Side-chain replacements in a nanobody designed against a YorD domain-containing protein

The target was the bacteriophage SP-beta YorD domain-containing protein from Schleiferilactobacillus.

Target sequence: MAETKYIQVFRTFDAQQTDGTFYAVTFFPEGLKLDWPYTAVPIPAELKGKVVKYDWDQLQWVDTQVDPIQSQITNLITKLNTTDGKAVAADGKAVTAGAKADDATTQALSAQQALLELSDLVLSKDTTGGAK

Starting nanobody, numbered sequentially along the chain: EVQLLESGGGLVQPGGSLRLSCAASGRTISDATLAWFRQAPGKERELVSEIPPDEPPLYADSVKGRFTISRDNSKNTLYLQMNSLKPEDTAVYYCNAILLLNPLSPVYWGQGTLVTVSS

This is the structural model for those sequences.
């Protein structure tokens, strides 16, 4: 057993993972019988920079033609929308993430910002009160 | 660091049943892909069954319908129920855990438990 070597193995996926890839990299001892969903076939150099997936019918890596930059942007937008939706769903008491993003230039919601939220409960433009 | 400890192996007659357990320690493994592998004498170690954290389990064709993999995340433990055992099931059974992380997914192995199916 002193001669056991580990080899790089890919756990392949049919669906794109949250990191934008179709695989996970792990290491197994040499001599395992590898079968679906695991392959030790290396990603060919000519596919460097592509979003690749292991095709089990062809037994080789293929270019999915997914744009790496657009895929990453789409995943980030999906995560932002999910987070925004959860904030809205959790809340009768807070602003939406979208309105919060617009308020990003508002310096920290200090204690006075919380007080401002209470003032805004009148949610009139305070057209009578004068100075804001 | 994850440590995996198998138990439940032994000698059983053909047609019998055994239940293997694999207790994990060092961290919670609820987000890990857990699996059983086995290695018969003179053969390569092979996947028996795998259970991802959020997907249905998969089984090698040779054990479908006879073996059931399950996990109990509250006990940090993996199980394999083996029914209708055959002499061909004789092997050392290894617990395996993979933390599917980017860019590298760490893998952990137990030391194995022997199952012998013989009359």

Nothing was measured in the laboratory; every structure and outcome came from computational prediction.

Step 1. N102R replaced a CDR3 asparagine that hydrogen-bonded to Asp19 in a target loop. For N102R, the model expected binding to rise sharply, and the variant became the running best. Arg102 formed a salt bridge with Asp19, packed against Asp19 and Ala24, and hydrogen-bonded to the backbone of target Tyr23. Framework Phe37 also gained contact with target Tyr38. The longer, positive side chain probably suited the acidic loop while also reaching the adjacent strand.

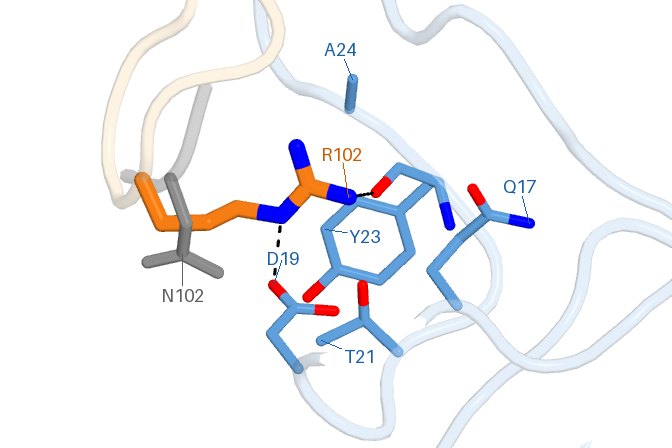
N102R near target Gln17, Asp19, Thr21, Tyr23 and Ala24, with the old side chain in gray, the new one in orange and target residues in blue. Throughout, dashed lines are the polar contacts of just the one model drawn; the discussion ignores those that don't recur across predictions.

Step 2. P103G removed the next CDR3 side chain, a proline that only grazed target Val25. The predicted interaction lost strength against the running best, and the replacement was discarded. Gly103 remained marginal to Val25, but the binding pose moved, and binder Arg102 lost its salt bridge with Asp19 and its packing on Ala24. Proline restricts the backbone whereas glycine frees it, so Pro103 may have held its neighbor in position.

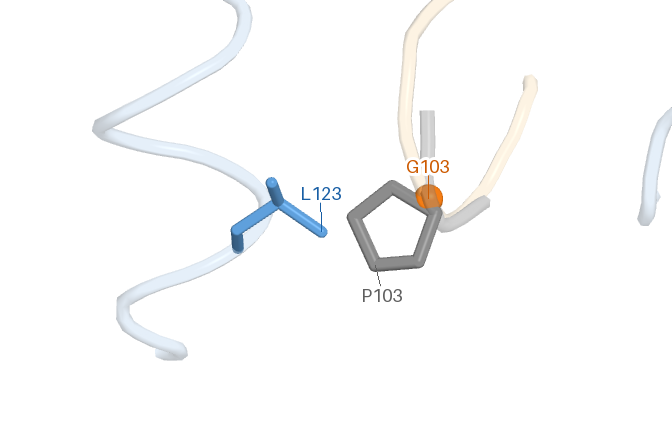
P103G with target Leu123, the earlier binder superimposed on the variant's pose.

Step 3. P103Y put a large aromatic residue in place of the same proline, at the fringe of target Val25. The mutation severely compromised predicted affinity, and Pro103 was retained. The variant could not be placed on the target with confidence, so its contacts were unknown. Loss of the backbone restraint may again have mattered, perhaps compounded by the bulk of tyrosine.

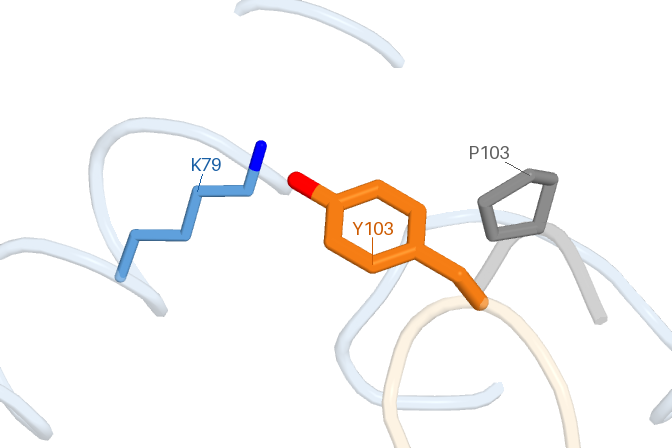
Close-up of P103Y with target Lys79.

Step 4. L100S exchanged a CDR3 leucine, which packed on target Phe13, for a small polar residue. With the running best as reference, predicted affinity decreased, and the replacement was not kept. Ser100 made no consistent contact with the target. Binder Arg102 gained a hydrogen bond to Thr21, while framework Phe37 lost its packing on Tyr38. Serine was probably too short and polar to cover the Phe13 ring as leucine had.

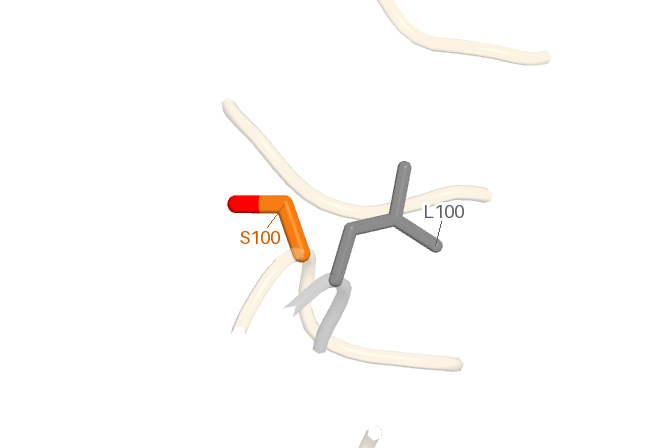
Close-up of L100S, the earlier binder superimposed on the variant's pose, with no target residue near enough to be drawn.

Step 5. I98Y enlarged a CDR3 isoleucine that lay against Thr26 and Phe28 on a target strand. For I98Y, predicted binding was much lower, and the running best stood. No reliable pose emerged. Because isoleucine already fitted against this strand, the likeliest explanation was a lack of room for a long, rigid ring with a polar tip.

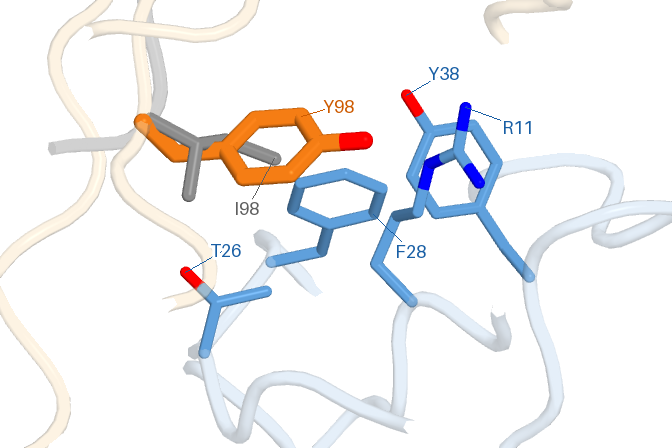
I98Y superimposed on the earlier design's pose, with target Arg11, Thr26, Phe28 and Tyr38.

Step 6. E50W replaced the CDR2 glutamate that formed a salt bridge with target Arg11 and a hydrogen bond with target Tyr38. Set against the running best, the variant was predicted to be a far weaker binder and was dropped. The model found no convincing arrangement of the complex. Tryptophan could not supply the negative charge that paired with Arg11, and its size may also have crowded the site.

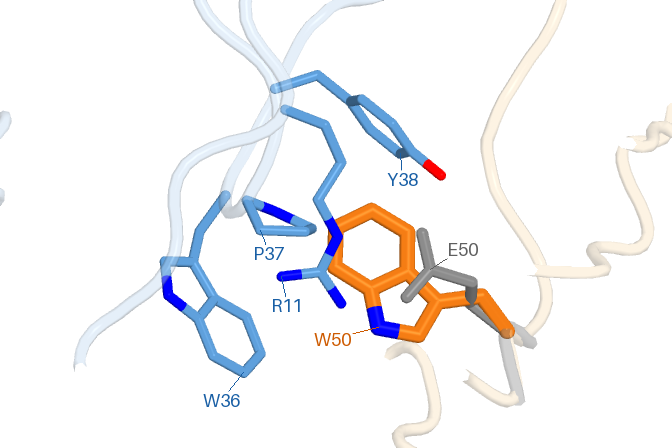
E50W superimposed on the earlier design's pose, with target Arg11, Trp36, Pro37 and Tyr38.

Step 7. L58N made a polar residue of the CDR2 leucine that rested on Trp36 and Pro37 in a target loop. The model expected binding to fall, so Leu58 stayed. Asn58 still touched Trp36 but no longer packed on Pro37. Elsewhere, binder Glu55 gained contact with Phe13, and binder Ser105 gained a hydrogen bond to the Val25 backbone. These gains apparently did not offset the poorer match between an amide and two largely nonpolar rings.

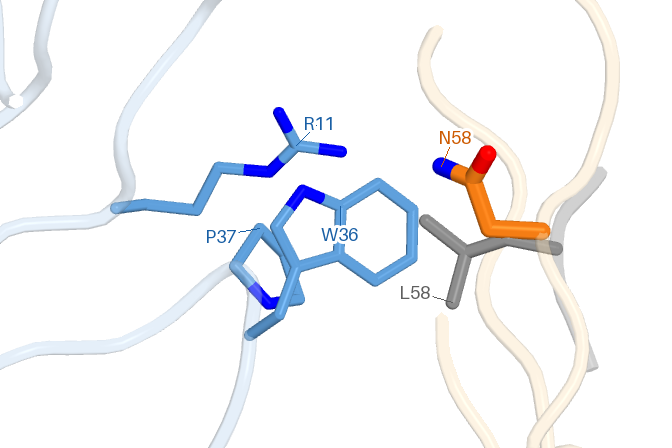
Close-up of L58N with target Arg11, Trp36 and Pro37.

Step 8. N96Y altered an asparagine at the base of CDR3 that had only slight contact with target Phe28. The predicted interaction lost much of its strength against the running best, and the replacement was rejected. No dependable pose was obtained, and the old contact was too slight to explain the loss. Tyrosine may have been too large for the space beside Phe28, where binder Phe37, Ile98 and Trp109 already packed.

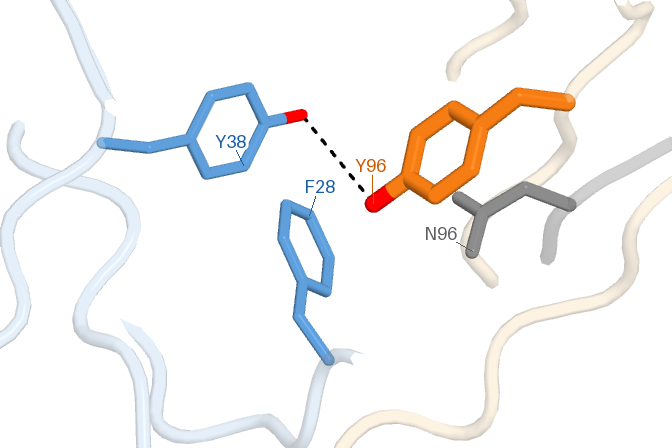
Close-up of N96Y with target Phe28 and Tyr38.

Step 9. T33I replaced a CDR1 threonine that had no persistent contact with the target. The mutation boosted predicted affinity, and N102R/T33I became the running best. Ile33 packed on target Arg11, although binder Leu100 lost its contact with Phe13. Arginine has a hydrocarbon stem as well as a charged tip, and the larger, nonpolar isoleucine probably gave it a surface to lie against, complementing the salt bridge from binder Glu50.

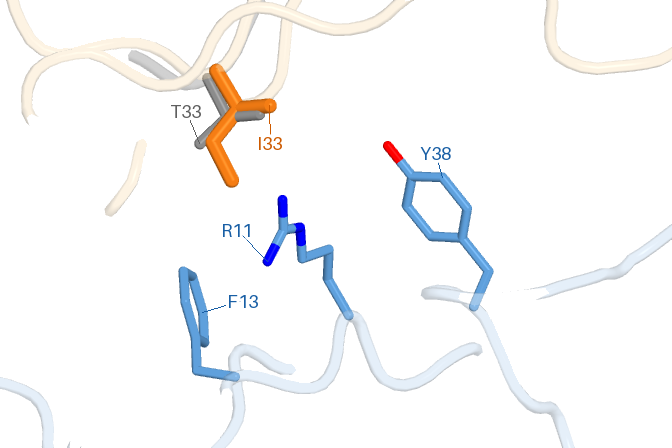
Close-up of T33I with target Arg11, Phe13 and Tyr38.

Step 10. P103G was tested again, now with Ile33 present and binder Pro103 still at the edge of target Val25. Predicted affinity decreased relative to the running best, which was left unchanged. Gly103 made only the same glancing contact. Binder Arg102 lost both its packing and its salt bridge with Asp19, and binder Ile98 lost contact with Tyr38. The repeated loss of the salt bridge supported an indirect role for the proline in shaping CDR3.

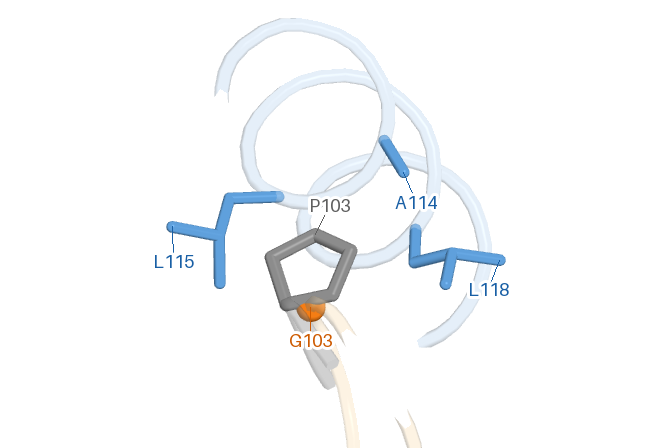
P103G with target Ala114, Leu115 and Leu118, the earlier binder superimposed on the variant's pose.

Step 11. I98Y was also repeated in the new background, where binder Ile98 packed on target Thr26, Phe28 and Tyr38. Predicted binding was far lower, and the isoleucine was kept. As in step 5, the placement of the nanobody was uncertain. The same result in two backgrounds suggested that the problem lay in fitting tyrosine at this position.

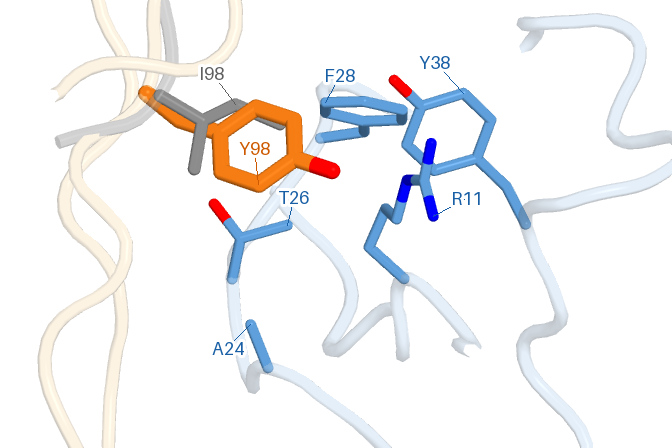
I98Y superimposed on the earlier design's pose, with target Arg11, Ala24, Thr26, Phe28 and Tyr38.

Step 12. I33L exchanged the CDR1 isoleucine that packed on target Arg11 for its isomer. The variant was predicted to bind about as well as the running best, and Ile33 was carried forward. Leu33 also packed on Arg11, and binder Glu50 gained packing against Tyr38. A nonpolar side chain of this size appeared to matter more than the position of its branch.

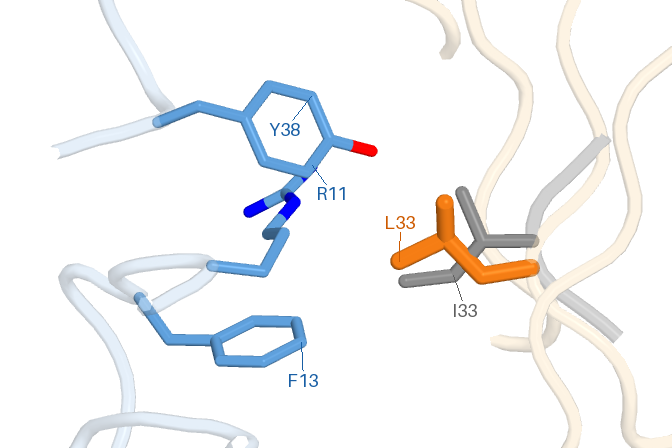
Close-up of I33L with target Arg11, Phe13 and Tyr38.

Step 13. E50H put histidine in place of the CDR2 glutamate that paired with target Arg11 and hydrogen-bonded to target Tyr38. The model expected binding to fall steeply, and Glu50 remained. His50 hydrogen-bonded to Arg11 and packed on Pro37, but the salt bridge and the bond to Tyr38 were gone. Binder Glu44, Leu58 and Ile98 also lost packing on Lys33, Pro37 and Tyr38, respectively. Together with E50W, this suggested that the site needed a compact carboxylate, for which a neutral hydrogen-bonding ring was a poor substitute.

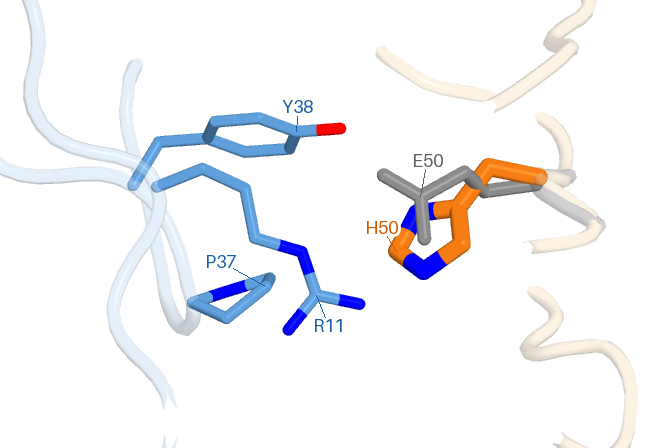
E50H with target Arg11, Pro37 and Tyr38, the earlier binder superimposed on the variant's pose.

Step 14. P103E introduced a negative charge at the CDR3 proline that skimmed target Val25. The predicted interaction weakened against the running best, and the replacement was set aside. Glu103 had little contact with Val25, while binder Arg102 lost its salt bridge and its packing on Asp19 and Ala24. Repulsion from Asp19 may have contributed, but small, aromatic and acidic replacements had all been unfavorable, which pointed to loss of the proline ring as the shared cause.

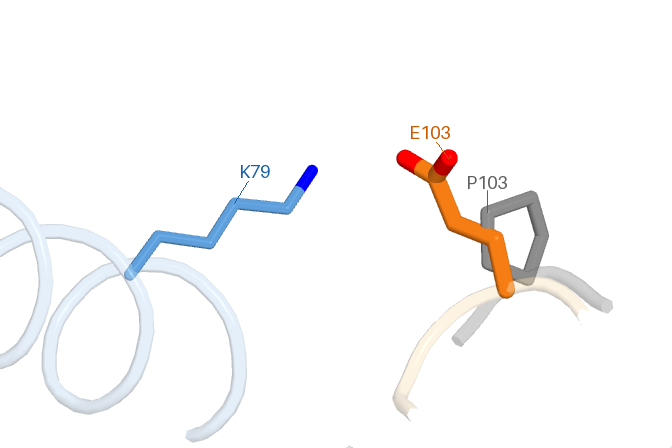
Close-up of P103E with target Lys79.

Step 15. V107A shortened a CDR3 valine that packed on target Phe28. The mutation boosted predicted affinity, making N102R/T33I/V107A the running best. Ala107 still packed on Phe28, and binder Ile98 lost its contact with Tyr38. These contacts did not explain the gain, although a smaller side chain may have eased crowding around Phe28.

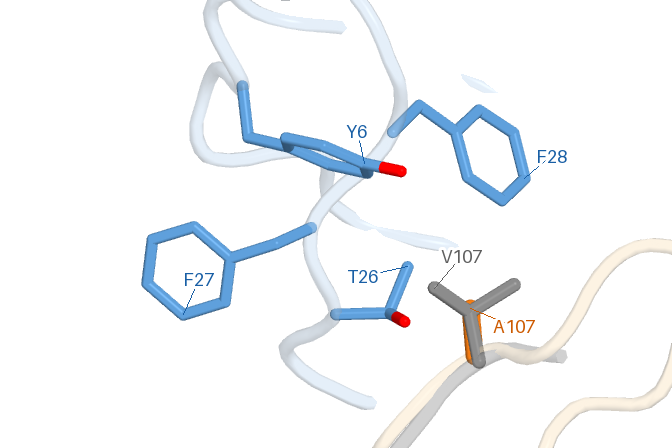
Close-up of V107A with target Tyr6, Thr26, Phe27 and Phe28.

Step 16. I98L moved the branch point of the CDR3 isoleucine that packed on target Thr26 and Phe28. With the running best as reference, predicted affinity was roughly maintained, and Ile98 was retained. The pose shifted, with Leu98 keeping Thr26 and contacting Arg11 in place of Phe28. The position thus seemed to accept either medium-sized aliphatic residue, in contrast to tyrosine.

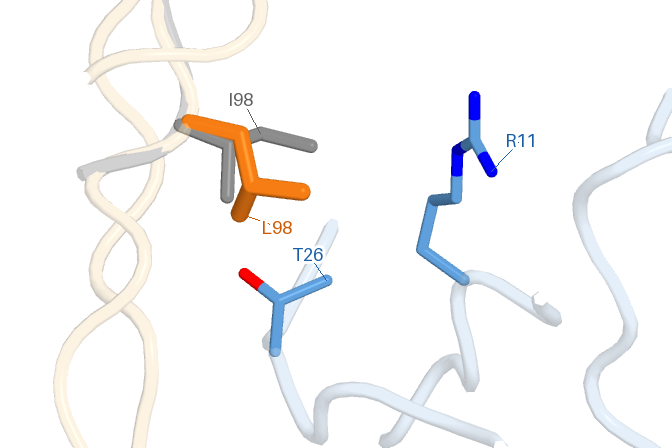
I98L with target Arg11 and Thr26, the earlier binder superimposed on the variant's pose.

The best design overall was N102R/T33I/V107A. It had a confidently modelled interface and was predicted to bind far more strongly than the starting nanobody.

Final sequence: EVQLLESGGGLVQPGGSLRLSCAASGRTISDAILAWFRQAPGKERELVSEIPPDEPPLYADSVKGRFTISRDNSKNTLYLQMNSLKPEDTAVYYCNAILLLRPLSPAYWGQGTLVTVSS

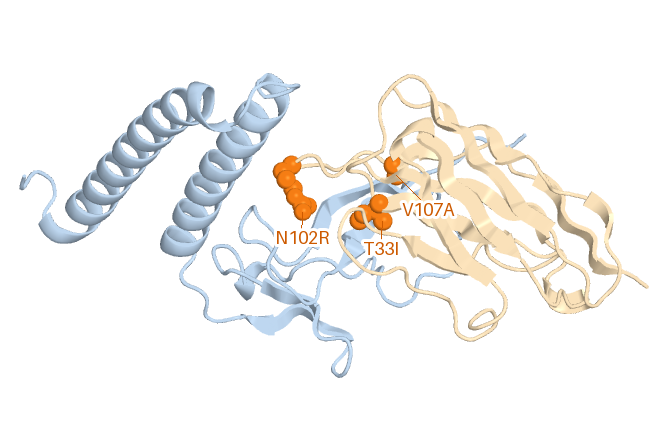
The final complex, with the target in pale blue, the binder in pale orange and the side chains that differ from the start as orange spheres.

For this target, the predictions favored opposite charges at two sites: arginine at binder position 102 for target Asp19, and glutamate at position 50 for target Arg11, with a hydrogen bond to Tyr38. Around these pairs they favored medium-sized aliphatic side chains. Isoleucine or leucine suited position 33, against Arg11, and position 98, against the strand carrying Thr26. Leucine suited position 58, on Trp36 and Pro37, and was preferred to serine at 100. Alanine was preferred to valine at 107, beside Phe28, and proline was preferred at 103, probably to keep Arg102 in place.

The final model also included contacts that no replacement tested. Framework Phe37 and Trp109 covered target Phe28 and Leu32, binder Leu104 packed on Val25 and Phe27, and binder Ser105 and Arg45 formed backbone hydrogen bonds with Val25 and Lys33, respectively. The changes that the predictions argued against were tyrosine at 96 or 98, a neutral ring in place of Glu50, small polar residues at 58 or 100, and loss of Pro103.